A minibinder against a phage head closure protein

The target is a phage head closure protein from Bacillus infantis: MNDILLFPSIVTVEDDLGQTEEIETYSNRVFCEKRPIAQTEFYQAGQAGIKPSRLLVVSVFDYSSQEKLMYNGKEYSVYRIYERPDDKVELYCEVRAGG

The starting design is an 88-residue minibinder: SEAEELKRKIRELRERVIKNPKDLDMYMPQLHNLGVEFFRILRKMGKASEYIKEIARKFIELNAASSDPEKTARKIIEILEAFLRILN

Co-folded model of the target and the binder:
């Protein structure tokens, strides 16, 4: 794995009056590998109205069921995963806007 | 001072984002850390309630889905510039 993706973190900030805001930031760096998407994935996901855009592979130990991530400045939804026998998780991703 | 040191760090990150807008996986954790420091200082100044919603909204806009890394980089720059404006 020689690439990076970002999982979201939530930071709670408190103002001077004791009121809080939750700020979601993409700050959790995780090593990943980009892999080609198989032609069958495009066919199967297309039947569900999903446009596959990225296949990103991470260690199973780095994955805790995150539903979205940022990769190369783009936000992706994880619409499907596959846990490989070699302790890797394949994250099948769709771009959230315009993609 | 603490505020001046924070401003220096903010300016440095801003320059890097302008120069190399494609390195977003490096900038997002740094922006996070600067944001935490910014709010800590803003609370010490008694200004957090005035600006917290504006800044939270800007992070929401940054985190919105985007198909264009240059747009993401511009949103990072907007946040950093807002930090500088508020700290002046």
């Amino acid at each position: 794995m020689n690439d990076i993706l970002l999982f979201p973190s939530i930071v709670t900030v408190e103002d001077d009056l004791g009121q809080t805001e939750e700020i979601e930031t993409y700050s959790n760096r995780v090593f990943c590998e980009k892999r080609p998407i198989a032609q069958t994935e495009f066919y199967q996901a297309g039947q569900a109205g999903i446009k596959p855009s990225r296949l990103l592979v991470v260690s199973v130990f780095d994955y805790s069921s995150q539903e979205k991530l940022m990769y190369n400045g783009k936000e992706y939804s994880v619409y499907r995963i596959y846990e490989r026998p070699d302790d890797k998780v394949e994250l099948y991703c769709e771009v959230r806007a315009g993609g | 001072s603490e505020a001046e040191e924070l401003k220096r760090k903010i300016r440095e990150l801003r320059e890097r984002v302008i120069k190399n807008p494609k390195d977003l996986d490096m900038y997002m954790p740094q922006l996070h850390n600067l944001g935490v420091e910014f709010f800590r200082i803003l609370r010490k100044m008694g200004k957090a309630s005035e600006y917290i919603k504006e800044i939270a909204r800007k992070f929401i806009e940054l985190n919105a889905a985007s198909s264009d890394p240059e747009k993401t980089a511009r949103k990072i720059i907007e946040i950093l510039e807002a930090f500088l404006r508020i700290l002046n």

The site is made mostly of target strands, with the binder's second and third helices lying across them. Binder F39, I52, A56 and F59 cover a hydrophobic patch formed by target V13 and I23. To one side, binder R43, A48 and S49 meet the target's acidic E14, D15 and D16. To the other, binder M28, P29, H32 and N63 gather around target E24 to S27. Nothing here is measured: the structures are predictions, and every outcome is inferred from them.

The first variant, A to I at position 65 with P to L at position 69, is predicted to weaken binding. Binder A65 has no steady contact, P69 only grazes target N72 and G73, and the variant cannot be placed reliably, so the contacts leave the loss unexplained.

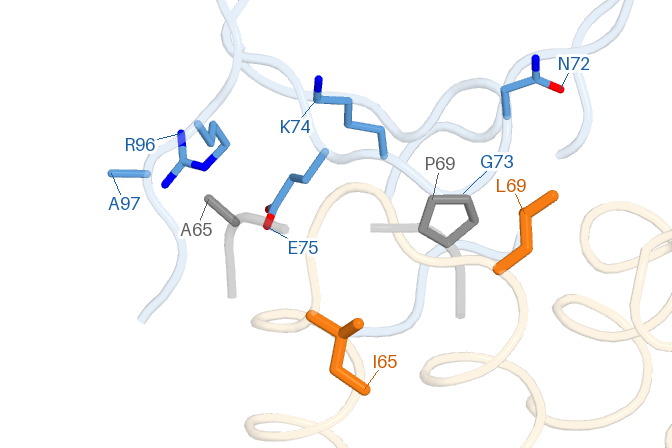
The edits at binder positions 65 and 69, with old side chains gray, new ones orange, and target residues including N72 and G73 blue. The close-ups each come from a single predicted structure, whose polar contacts are dashed; the discussion ignores those that don't recur across predictions.

Predicted binding is also weaker with N to H at position 63 and S to A at position 67. Binder N63 hydrogen-bonds to the backbone of target E24 and touches Y26, while binder S67 brushes target K74. A histidine ring may not reproduce that hydrogen bond, but the new pose is uncertain and the edits cannot be separated.

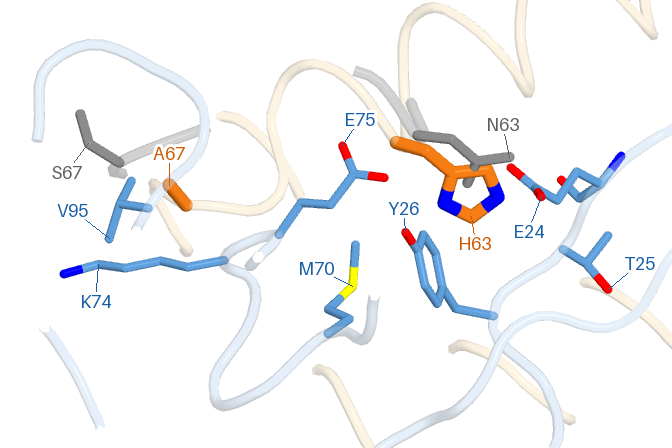
The edits at binder positions 63 and 67, overlaid on the earlier pose near target E24, Y26 and K74.

Combining A to S at position 48 with A to K at position 56 is predicted to be deleterious. Binder A48 sits against target D15, and binder A56 against target I23. A long, charged lysine could suit that hydrophobic spot poorly, though no dependable pose emerges and either edit may be responsible.

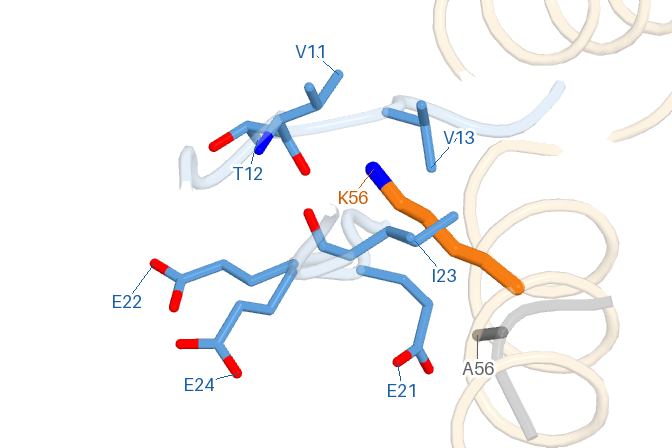
A to K at position 56, overlaid on the earlier pose near target V13, E21 and I23.

On its own, A to S at position 48 is predicted to diminish binding. The alanine rests on target D15 while its backbone hydrogen-bonds to target D16. Serine adds only a hydroxyl, yet the placement becomes uncertain, suggesting a snug spot with little room for a polar atom.

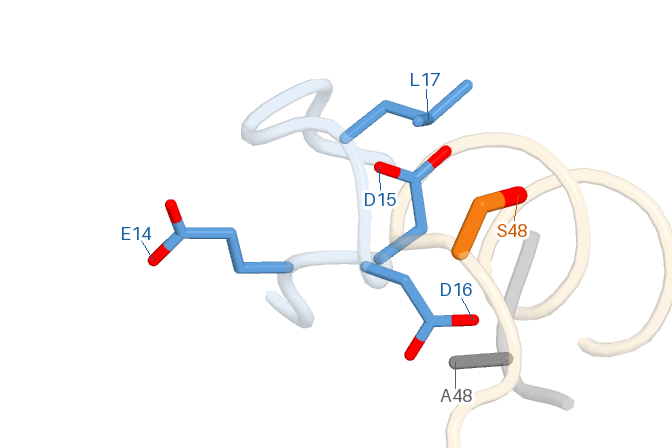
A to S at position 48, overlaid on the earlier pose beside target D15 and D16.

R to Q at position 43 with S to P at position 49 is expected to reduce affinity. Glutamine cannot keep binder R43's salt bridge to target E14, and proline, lacking an amide hydrogen, may break the backbone hydrogen bond from binder S49 to target D16. Without a reliable pose, both remain inferences.

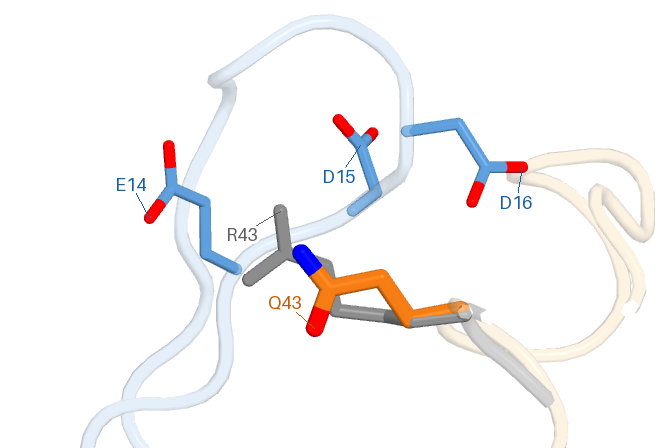
R to Q at position 43, overlaid on the earlier pose near target E14, D15 and D16.

A to R at position 64 with S to I at position 66 is predicted to strengthen binding. Binder A64 grazes target E75, whereas R64 finds no steady partner. In the binder's loop, S66 only skims the surface, but I66 lies against target Y26, M70 and E75. Elsewhere, binder I52 gains target E14, while binder D25 and N63 lose target I4 and Y26 respectively. The added hydrophobic contact is a plausible cause, although the pair does not isolate it. Both edits are carried forward as the running best.

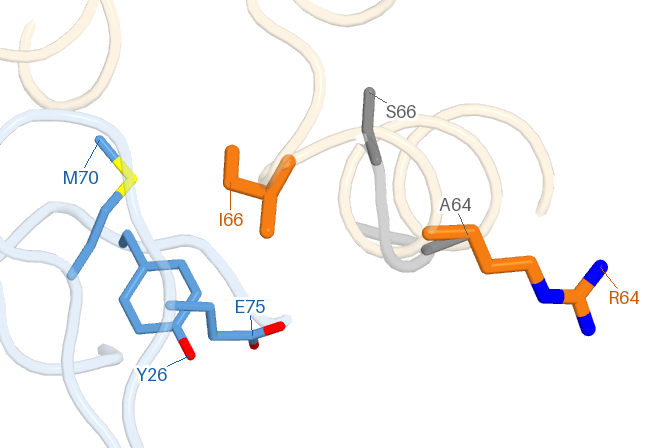
The edits at binder positions 64 and 66 near target Y26, M70 and E75, with the old binder overlaid on the new pose.

Against this running best, predicted binding is much weaker with D to G at position 25 and M to E at position 28. Binder D25 makes only glancing contacts, but M28 nestles against target L6 and Y26. The variant has no dependable placement; glutamate would put a charge on hydrophobic surface, and glycine may loosen the second helix.

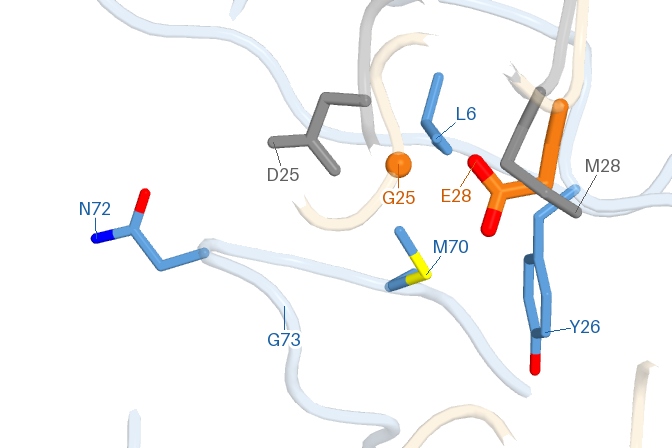
The edits at binder positions 25 and 28, overlaid on the earlier pose near target L6, Y26 and M70.

V to I at position 36 with N to Y at position 63 is predicted to be strongly deleterious. Binder V36 lightly touches target V11, and binder N63 still hydrogen-bonds to the backbone of target E24. Both replacements are larger and might crowd the strands, but the pose is too uncertain to tell.

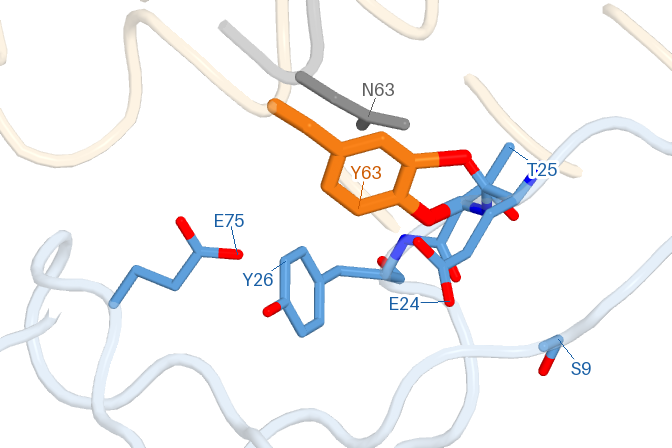
N to Y at position 63, near target E24, T25 and Y26.

S to G at position 67 is predicted to boost binding greatly. The serine merely brushes target G73, E75 and R96, whereas glycine makes a backbone-to-backbone hydrogen bond with target G73. Glycine can adopt backbone angles that other residues disfavor, which probably lets the loop settle closer. Binder I66 also gains target K74, and binder A56 target I23, although binder H32 loses its hydrogen bond to target S27 and binder R43 its packing against target E14. The edit joins the running best.

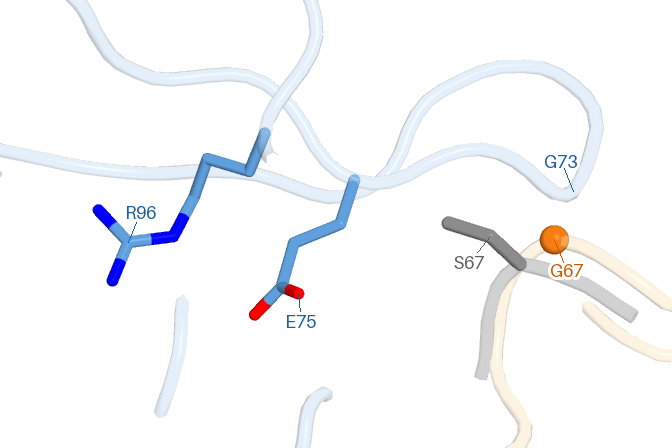
S to G at position 67, with target G73, E75 and R96.

K to L at position 53 with A to L at position 65 is expected to reduce affinity sharply. Binder K53 grazes target Q19 and E21, and L53 leans on that glutamate, while position 65 has no steady contact either way. Removing a positive charge near acidic surface may matter, but the contacts do not explain so large a loss.

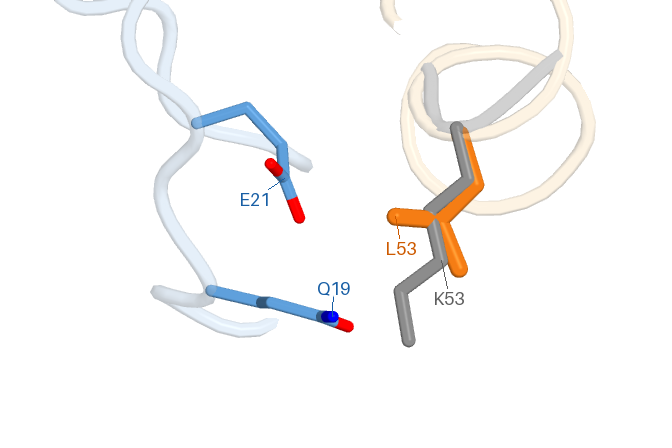
K to L at position 53, with target Q19 and E21.

H to T at position 32 is predicted to be neutral. Threonine keeps the hydrogen bond to target T25 and sits against T25 and S27, giving up histidine's contact with target V11. A few contacts shift elsewhere, and the changes seem to balance. The running best keeps H32.

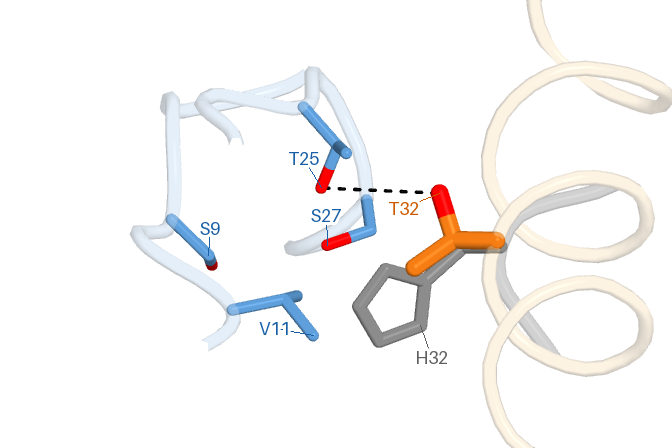
H to T at position 32, with target V11, T25 and S27.

With F to M at position 59, predicted binding is weaker. Both side chains contact target I23 and T25, so the partners alone do not explain it. A rigid, flat ring may cover that surface better than a flexible chain.

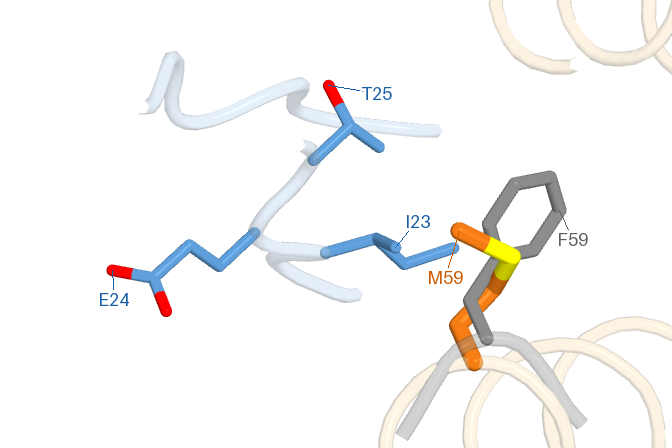
F to M at position 59, with target I23, E24 and T25.

K to M at position 47 with N to P at position 63 is predicted to weaken binding severely. Binder K47 now only skims target D16, and the variant cannot be placed with confidence. Proline cannot offer asparagine's hydrogen bond to target E24 and probably distorts the third helix, though its share is not isolated.

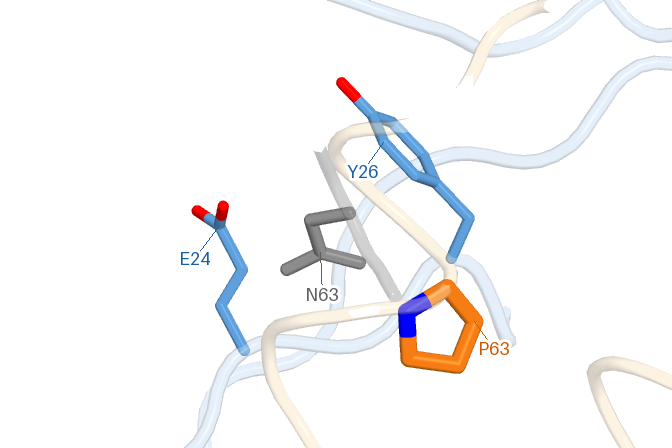
N to P at position 63, overlaid on the earlier pose near target E24 and Y26.

Pairing H to A at position 32 with I to L at position 66 is predicted to diminish binding greatly. Alanine touches target T25 but loses the hydrogen bond to it. Leucine keeps target Y26, M70 and E75 but loses K74, and neighboring binder G67 no longer bonds to target G73. Binder M28 and F39 also shed contacts, and new hydrogen bonds from binder D25 apparently do not compensate. Either edit could contribute.

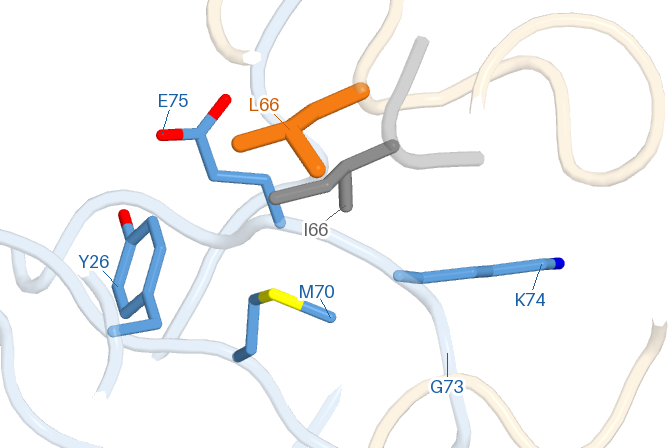
I to L at position 66, with target Y26, M70, G73, K74 and E75.

H to N at position 32 is predicted to be deleterious. Asparagine retains the hydrogen bond to target T25 and the contact with S27, but loses V11. Threonine loses V11 too, without penalty, so the difference may be its extra packing against target T25.

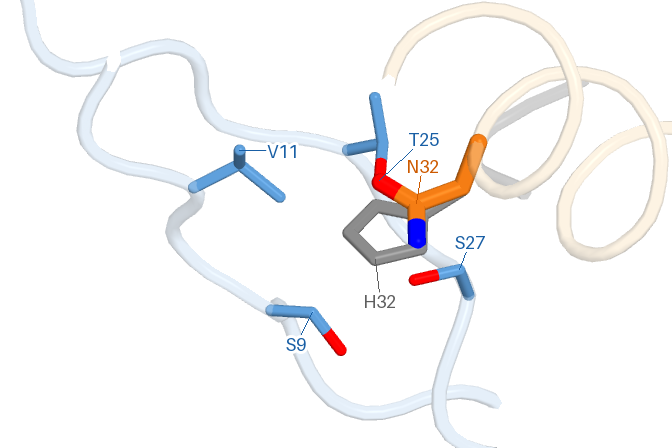
H to N at position 32, with target V11, T25 and S27.

F to L at position 39 is expected to reduce affinity. Phenylalanine spans target V13 and I23, while leucine reaches only V13. Binder A48 and I52 also lose target D15, and binder A56 loses target I23, suggesting that the ring helps seat the neighboring helix.

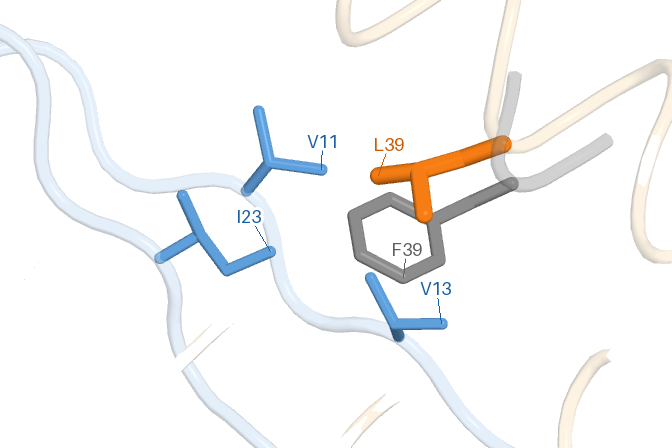
F to L at position 39, with target V11, V13 and I23.

Made on the current running best, A to S at position 48 is predicted to weaken binding greatly. The alanine still rests against target D15, and serine again leaves the pose uncertain. The loop edits evidently do not relax the preference here.

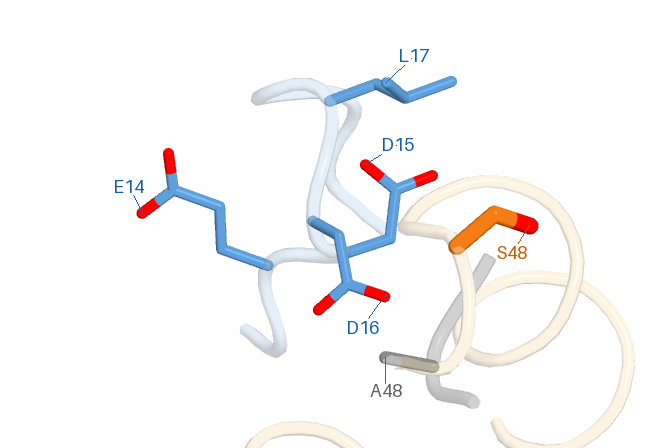
A to S at position 48, overlaid on the earlier pose beside target E14 to L17.

K to R at position 53 leaves predicted binding about the same. Where lysine makes only glancing contact, arginine hydrogen-bonds to target Q19 and forms a salt bridge with E21. Such polar contacts may gain little over contact with water, and the edit is not kept.

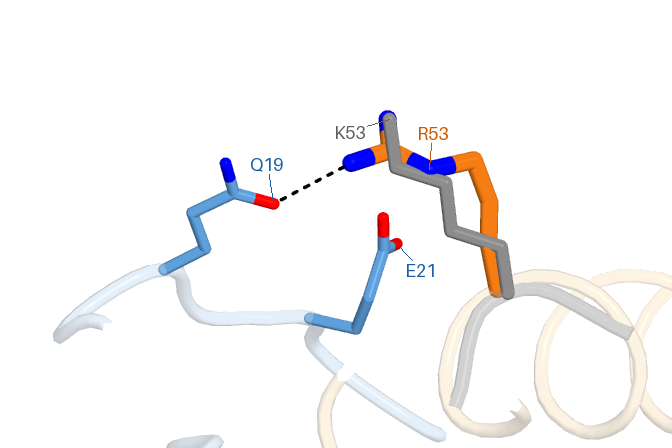
K to R at position 53, with target Q19 and E21.

The best design overall carries A to R at position 64, S to I at position 66 and S to G at position 67. Its predicted binding is far stronger than the starting design's, and its interface is modelled with moderate confidence.

Its sequence is: SEAEELKRKIRELRERVIKNPKDLDMYMPQLHNLGVEFFRILRKMGKASEYIKEIARKFIELNRAIGDPEKTARKIIEILEAFLRILN

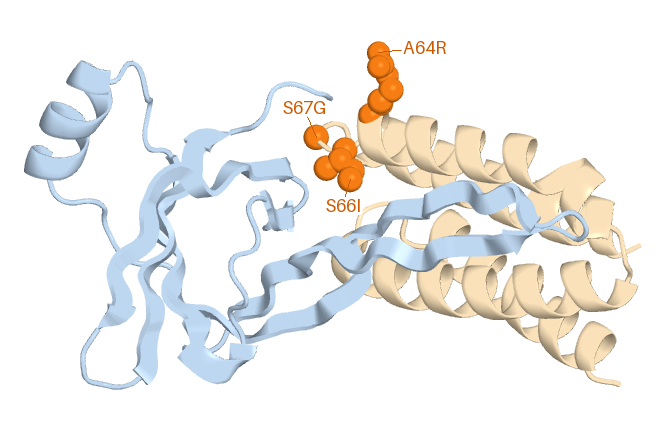
The whole final complex, with the target pale blue, the binder pale orange, and side chains that differ from the start as orange spheres.

The predictions favor a binder that covers this target's exposed hydrophobic residues and hydrogen-bonds to its backbone. In the binder's loop, that means isoleucine at position 66 against target Y26 and M70, seen only alongside R64, and above all glycine at 67 to reach target G73. Along the helices, they favor phenylalanine at 39 and 59 around target I23, alanine at 48 against target D15, and histidine or threonine at 32, which combine packing with a hydrogen bond to target T25. Lysine and arginine serve about equally at 53. Binder M28, R43, S49, A56 and N63 also carry contacts and look worth keeping, though each is changed only in paired edits. The predictions argue against serine at 48, asparagine at 32 and trading either ring for a smaller chain, and more tentatively against charges on the hydrophobic patches or proline and glycine within the contacting helices.